# Reading a Minibinder's Interface with an SRPBCC Protein

The target, an SRPBCC family protein from Bacillaceae: MIAFTDQIVVSKSIEETFDYASNMENSPKILANVDEVTKMTDGPIGQHTKFKEVREIRGKKAEAIIEYISFSKNKSYSARSALQGLETIYHYEFSETEGGTRIDFSCEVNTKGLKMRIIRPFFIKILKQEDSQHLTKLKDALEANS

The starting binder, 75 residues long: QLYFDVYTDDEELRENMRKLFNKDIKSVEDAKEIARLFIEFLGISNVKVYAYRPDGKIIGYFEISEDGEEEEEVQ

Predicted starting complex, target first:
Amino acid sequence: MIAFTDQIVVSKSIEETFDYASNMENSPKILANVDEVTKMTDGPIGQHTKFKEVREIRGKKAEAIIEYISFSKNKSYSARSALQGLETIYHYEFSETEGGTRIDFSCEVNTKGLKMRIIRPFFIKILKQEDSQHLTKLKDALEANS
Amino acid sequence: QLYFDVYTDDEELRENMRKLFNKDIKSVEDAKEIARLFIEFLGISNVKVYAYRPDGKIIGYFEISEDGEEEEEVQ
Repeated sequence: MIAFTDQIVVSKSIEETFDYASNMENSPKILANVDEVTKMTDGPIGQHTKFKEVREIRGKKAEAIIEYISFSKNKSYSARSALQGLETIYHYEFSETEGGTRIDFSCEVNTKGLKMRIIRPFFIKILKQEDSQHLTKLKDALEANS
Repeated sequence: QLYFDVYTDDEELRENMRKLFNKDIKSVEDAKEIARLFIEFLGISNVKVYAYRPDGKIIGYFEISEDGEEEEEVQ
């Protein structure tokens, strides 16, 4: 189930944009509520790469393991986190445009079990509040003066 | 048939949580499980729940926070 979508244009090449966005260790530089991200898998970033993410939500630490379940260099990737029958997948698609690189984002939320289905609307509301500006912040980070 | 009063540190969520508990929750144990999920997934620091019968008699109470759980059953 698609919970929300967003899109933006970044004034950078598709290679620069994709490489920066797909390296999740950059997230603390982009998002103020992300304290740290550590790559857990060896080798280059790609399909099956895993990251441990530590966020601060309402003053509390929240940890997640995030896995790239699909990855096509300079085109798209999907980042999955799942815990206790709640699955969140962030889908990113990249394309060239006159203004630079267009990023199309969608957030998919899936649930297993009655109890997780019950909290899903509350979880989606919080996700929207936390992540509604993440593409704008990514753009700001990429386009910062050099 | 049980009824629930719900208190939390996020007033915007409190009334929606109360409606949820009274619509979809049928036992104190299920109420505790849902409260734990709110703490774990939604960044809520504390949930306090009173369970009572239709006549208003309180039959249970629990409080769940990130630091622990407290409960009191049947008086």

The target's site includes a helical stretch from Leu114 to Gln129, strand residues Lys60, Leu83 and Leu86, and loop residues Arg58 and Gln84. Every structure and outcome here comes from computation, not experiment. Each variant makes its swaps in the incumbent, the best binder so far, and is compared with it.

## 1. Positions 20 and 34

Q: The starting binder has no reliable placement on the target. What follows from Leu20→Ala in its first helix and Ile34→Val in its second?

A: Predicted binding is far stronger, and this variant becomes the incumbent. Ala20 rests on target Phe122, and Val34 on target Lys115 and Ile118. Smaller side chains may let the helices settle closer, though neither swap can be credited alone.

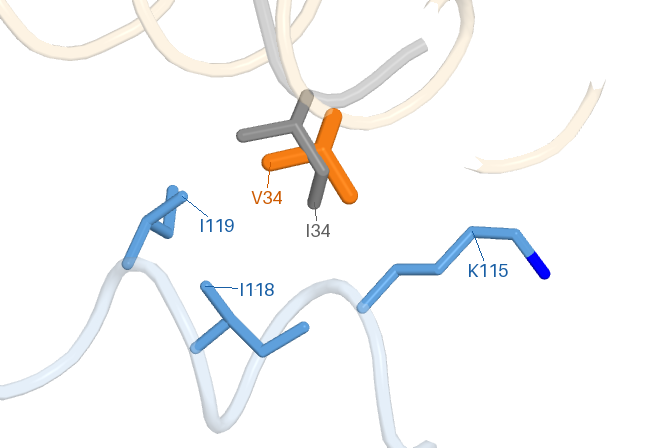
Ile34→Val beside target Lys115, Ile118 and Ile119, with the old side chain gray, the new one orange and target residues blue. Here and below, any dashes link polar atoms that lie close in one sampled model; only those that persist from model to model count as bonds in the text.

## 2. Positions 38 and 40

Q: In the second helix, Phe38 lies against target Ile119 and Phe122, while Glu40 hydrogen-bonds to target Gln84. How do Phe38→Ile and Glu40→Arg fare?

A: Predicted binding hardly moves, so the incumbent stays. Ile38 only grazes Ile119, while Arg40 keeps the hydrogen bond and also leans on Gln84. A loss and a gain may cancel.

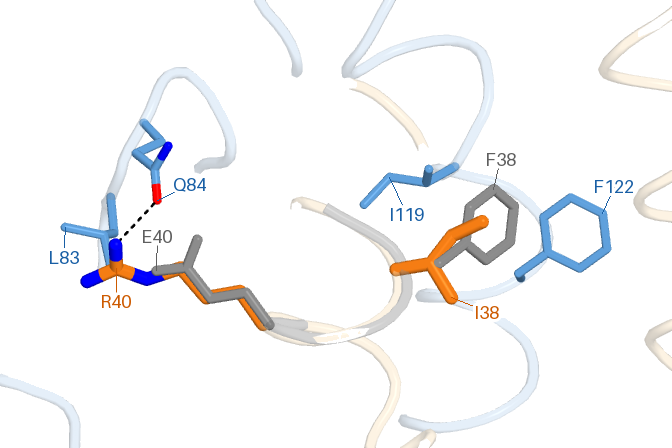
Phe38→Ile and Glu40→Arg near target Gln84, Ile119 and Phe122.

## 3. Positions 13 and 39

Q: Leu13, in the first helix, touches target Phe122; Ile39, in the second, has no lasting contact. What about Leu13→Phe with Ile39→Val?

A: Predicted binding is stronger, and the new incumbent carries both swaps. Phe13 spans target Arg58, Phe122, Lys125 and Ile126, whereas Val39 just brushes target Lys60. Binder Glu12 gains a hydrogen bond to target Gln129, and binder Leu42 reaches target Ile119, although binder Glu40 and Ser45 lose their hydrogen bonds to Gln84 and Lys60. The broad ring plausibly covers nonpolar surface that leucine cannot.

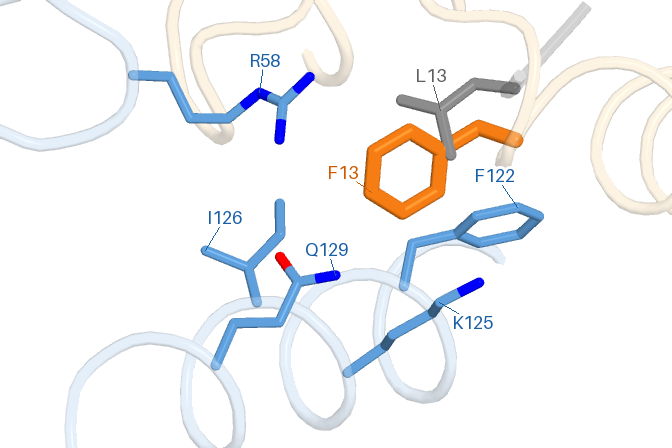
Leu13→Phe among target Arg58, Phe122, Lys125 and Ile126.

## 4. Positions 1 and 13

Q: Gln1, in a loop, holds no steady contact, while Phe13 meets target Arg58, Phe122, Lys125 and Ile126. What do Gln1→Glu and Phe13→Leu do?

A: They are expected to hurt. Leu13 retains only Phe122, and binder Glu12 loses its hydrogen bond to target Gln129. Since Glu1 also makes no steady contact and Val39 remains, the ring probably explains both this loss and the previous gain.

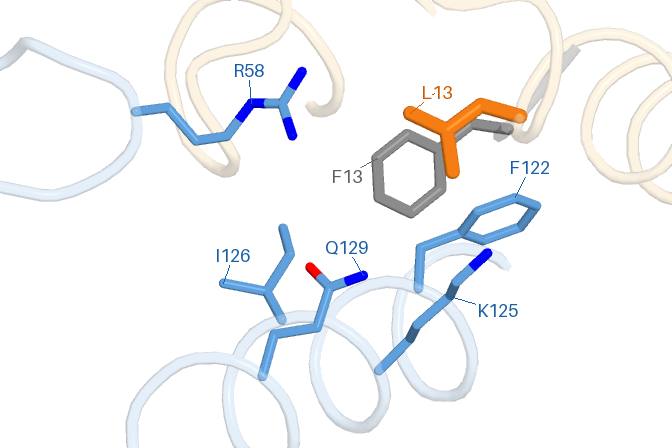
Phe13→Leu with target Arg58, Phe122, Lys125 and Ile126.

## 5. Positions 16 and 34

Q: Asn16, in the first helix, sits on target Phe122, and Val34 on target Lys115 and Ile118. What comes of Asn16→Arg and Val34→Trp?

A: Predicted binding is much weaker. Arg16 still meets Phe122, and Trp34 adds target Ile119. Binder Glu12 gains a salt bridge to target Arg58, but binder Asp30 loses its bridge to Lys115. Tryptophan may be too bulky here, or arginine may suit this positively charged site poorly.

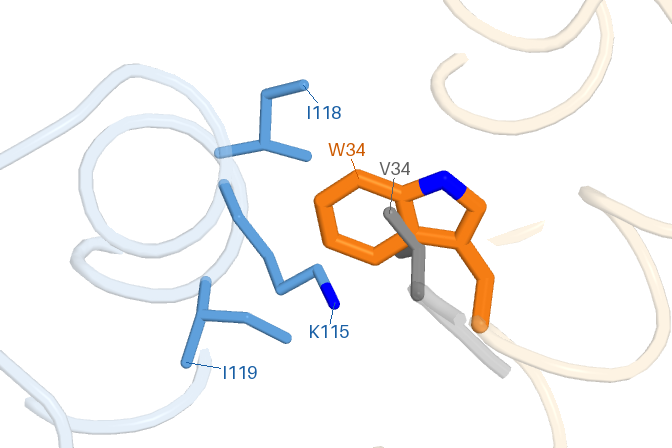
Val34→Trp beside target Lys115, Ile118 and Ile119.

## 6. Positions 38 and 42

Q: Phe38 and its helix neighbor Leu42 both touch target Ile119 and Phe122; Leu42 also reaches target Phe123 and Ile126. How do Phe38→Trp and Leu42→Val compare?

A: The pair is expected to hurt badly. Trp38 keeps the same partners, but Val42 loses Ile119 and Phe123. Valine may leave a gap, and the larger ring may crowd the interface.

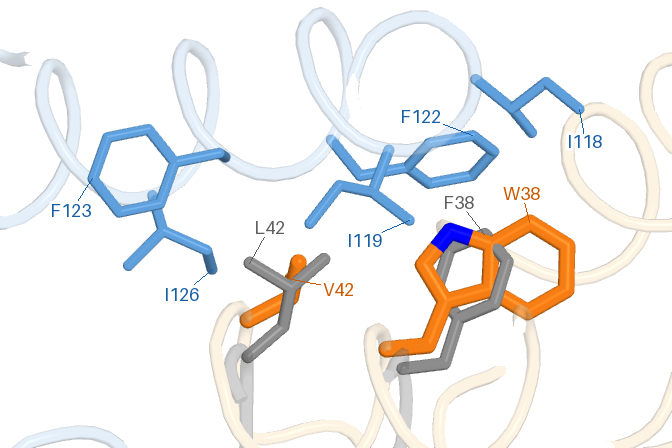
Phe38→Trp and Leu42→Val against target Ile119, Phe122, Phe123 and Ile126.

## 7. Positions 33 and 37

Q: Along the second helix, Glu33 forms a salt bridge with target Lys115, and Leu37 nestles against target Lys115, Met116 and Ile119. What happens with Glu33→Asp and Leu37→Tyr?

A: Much weaker binding is predicted. Yet Asp33 keeps the bridge, and Tyr37 keeps leucine's partners while adding target Gln84. The contacts do not explain this result.

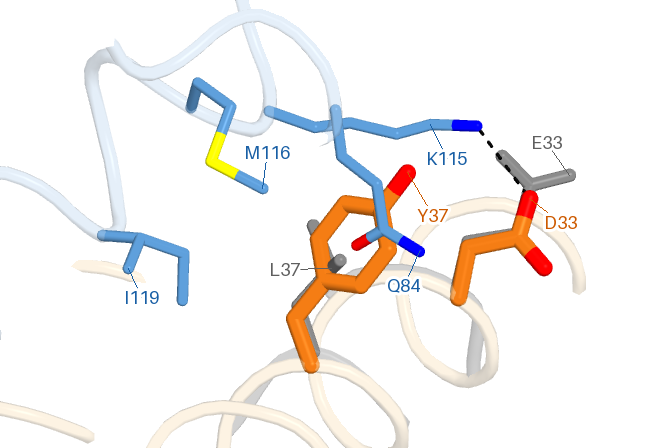
Glu33→Asp and Leu37→Tyr near target Gln84, Lys115, Met116 and Ile119.

## 8. Positions 38 and 41

Q: Phe38 covers target Ile119 and Phe122. A turn later, Phe41 contacts target Leu83, Gln84, Leu86, Met116 and Phe123. Where do Phe38→Tyr and Phe41→Ala lead?

A: Predicted binding is far weaker, and the binder no longer docks convincingly. Alanine may leave a largely nonpolar pocket empty, while tyrosine's hydroxyl may lack a partner. Either could be responsible.

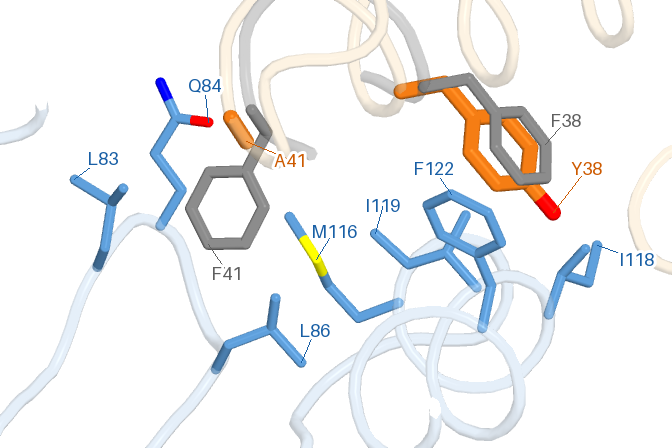
Phe38→Tyr and Phe41→Ala with target Leu83, Leu86, Met116, Ile119 and Phe122.

## 9. Positions 10 and 43

Q: Both lie in loops: Asp10 forms a salt bridge with target Arg58, and Gly43 skims target Arg58 and Lys60. What is the effect of Asp10→Glu and Gly43→Ala?

A: Predicted binding is about level, and neither swap is kept. Glu10 preserves the bridge, and Ala43 presses on Arg58 and Lys60. Either acid seems to serve, and the extra methyl apparently adds little.

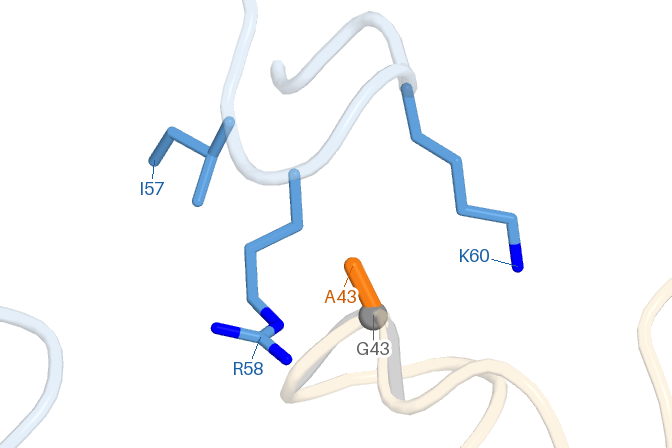
Gly43→Ala beside target Arg58 and Lys60.

## 10. Positions 16 and 41

Q: Asn16 touches target Phe122, and Phe41 fills the pocket around target Leu83, Leu86, Met116 and Phe123. What of Asn16→Asp with Phe41→Val?

A: Little change in binding is predicted, so the incumbent stands. Asp16 stays on Phe122, Val41 meets only target Gln84 and Ile119, and binder Glu12 gains a salt bridge to target Arg58. The ring is apparently replaceable in this pairing, perhaps because favorable charge offsets the lost packing.

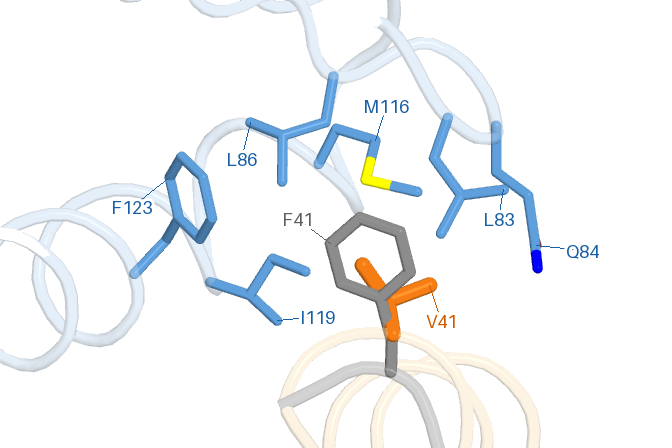
Phe41→Val near target Leu83, Gln84, Met116, Ile119 and Phe123.

## 11. Positions 24 and 44

Q: Asp24, in the first helix, abuts target Leu114 and Ile118; loop residue Ile44 lightly touches target Arg58, Lys60 and Ile126. How do Asp24→His and Ile44→Lys turn out?

A: They are expected to hurt considerably. His24 loses Leu114, and Lys44 brings a positive charge close to Arg58. Repulsion is a plausible cause, though both swaps may contribute.

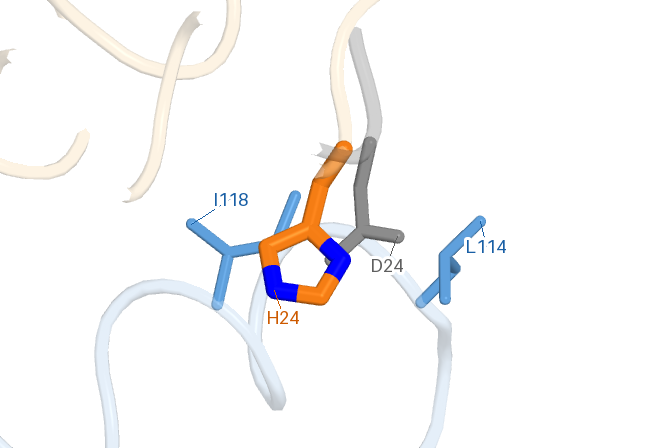
Asp24→His beside target Leu114 and Ile118.

## 12. Positions 41 and 66

Q: Phe41 occupies its pocket, and loop residue Glu66 lies against target Lys60. What results from Phe41→His and Glu66→Pro?

A: Predicted binding is weaker. His41 keeps target Leu83 and Gln84 but loses Leu86, Met116 and Phe123, while Pro66 has no stable contact. Since valine was tolerated at 41, polarity or the change at 66 may matter more than size.

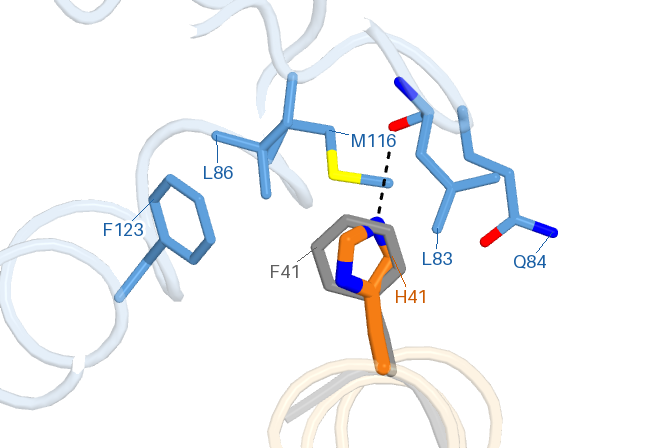
Phe41→His with target Leu83, Gln84, Leu86, Met116 and Phe123.

## 13. Positions 12 and 37

Q: Glu12, in the first helix, makes a salt bridge with target Lys125 and a hydrogen bond with target Gln129. Leu37 touches target Lys115, Met116 and Ile119. What do Glu12→Arg and Leu37→Thr bring?

A: The prediction is for weaker binding. Arg12 keeps the hydrogen bond but loses the bridge; Thr37 retains leucine's partners. Binder Asp10 and Asp30 lose their bridges to target Arg58 and Lys115, and binder Val34 slips off Lys115. Reversed charge and a smaller, more polar residue at 37 may together loosen the fit.

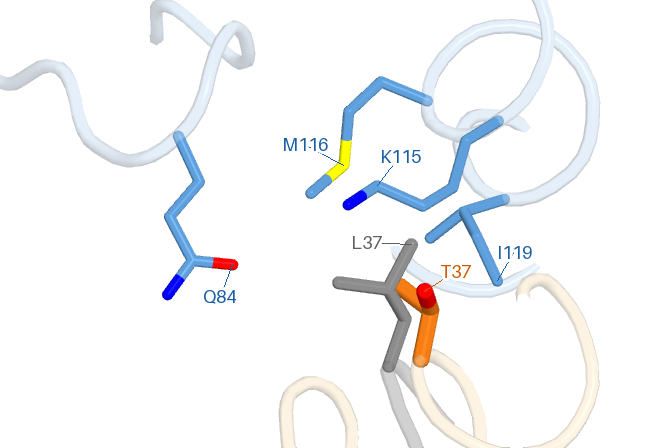
Leu37→Thr near target Lys115, Met116 and Ile119.

## 14. Positions 20 and 25

Q: Ala20 meets target Phe122, and loop residue Ile25 meets target Ile118. How does the binder take Ala20→Thr and Ile25→Ser?

A: Predicted binding becomes much weaker. Thr20 still touches Phe122, but Ser25 loses its hold. Binder Asp30 loses its bridge to target Lys115, Val34 leaves that lysine, and Glu66 leaves target Lys60. Crowding at 20 or lost nonpolar contact at 25 could shift the binder.

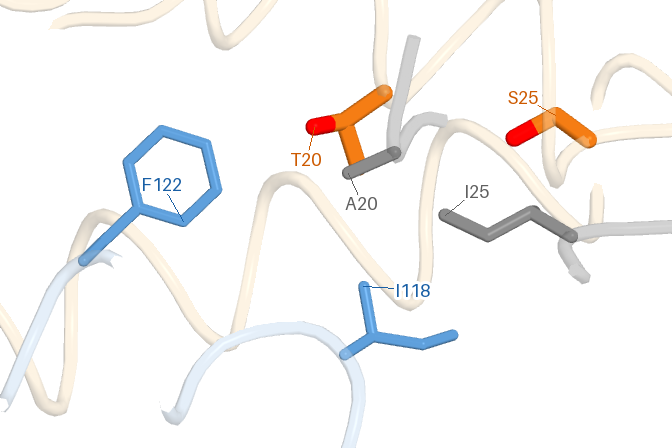
Ala20→Thr and Ile25→Ser beside target Ile118 and Phe122.

## 15. Positions 38 and 66

Q: Phe38 rests on target Ile119 and Phe122, and Glu66 on target Lys60. What follows Phe38→Tyr with Glu66→Trp?

A: A large loss in binding is predicted. Tyr38 keeps its partners and Trp66 adds target Arg58, but binder Ala20 leaves Phe122 and binder Glu12 loses its hydrogen bond to target Gln129. Every enlargement at 38 has accompanied a steep drop, suggesting limited room, although none was tested alone.

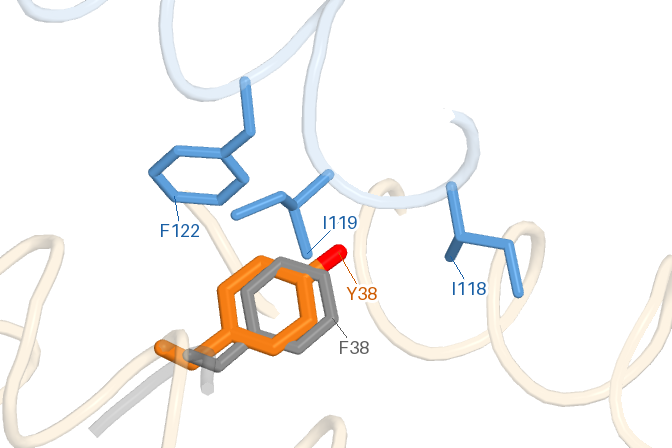
Phe38→Tyr near target Ile118, Ile119 and Phe122.

## 16. Positions 13 and 24

Q: Phe13 contacts target Arg58, Phe122, Lys125 and Ile126, while Asp24 borders target Leu114 and Ile118. What do Phe13→Gly and Asp24→Leu yield?

A: Predicted binding is far weaker. Leu24 keeps aspartate's partners, but Gly13 scarcely reaches Phe122, and binder Glu12 loses its hydrogen bond to target Gln129. Glycine removes the ring and tends to destabilize helices, making it the likelier cause.

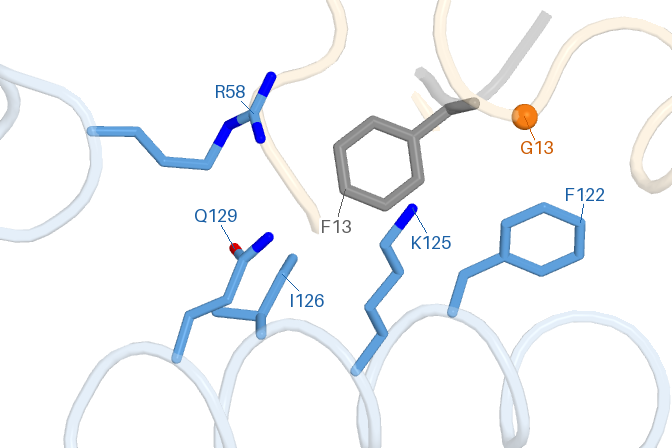
Phe13→Gly with target Arg58, Phe122, Lys125 and Ile126.

## What this target wants

The best design is variant 3, carrying Leu13→Phe, Leu20→Ala, Ile34→Val and Ile39→Val. Its modelled interface is confident, and its predicted binding is far stronger than the start's.

Its sequence: QLYFDVYTDDEEFRENMRKAFNKDIKSVEDAKEVARLFVEFLGISNVKVYAYRPDGKIIGYFEISEDGEEEEEVQ

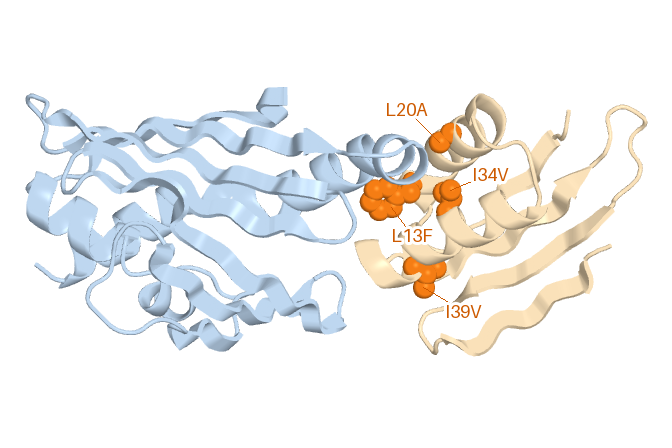
The final complex, with the target pale blue, the binder pale orange and side chains that differ from the start as orange spheres.

The predictions favor close nonpolar packing around target Ile118, Ile119 and Phe122. The best-supported choice is an aromatic ring at binder position 13, joined on Phe122 by Asn16, Met17 and a small Ala20. Binder Ile25, a compact Val34, Leu37, Phe38 and Leu42 extend the patch. Phe41 reaches toward target Leu83 and Leu86, though valine is tolerated there alongside Asp16.

Around the rim, they favor acids facing the target's basic residues: Asp10 (or glutamate) at Arg58, Glu12 at Lys125, and Asp30 and Glu33 at Lys115.

With the caution that every swap came paired, the predictions argue against positive charge at binder positions 12, 16 and 44, larger rings at 34, 37 and 38, shrinking 13 or 42, and polar replacements at 20, 25, 37 and 41.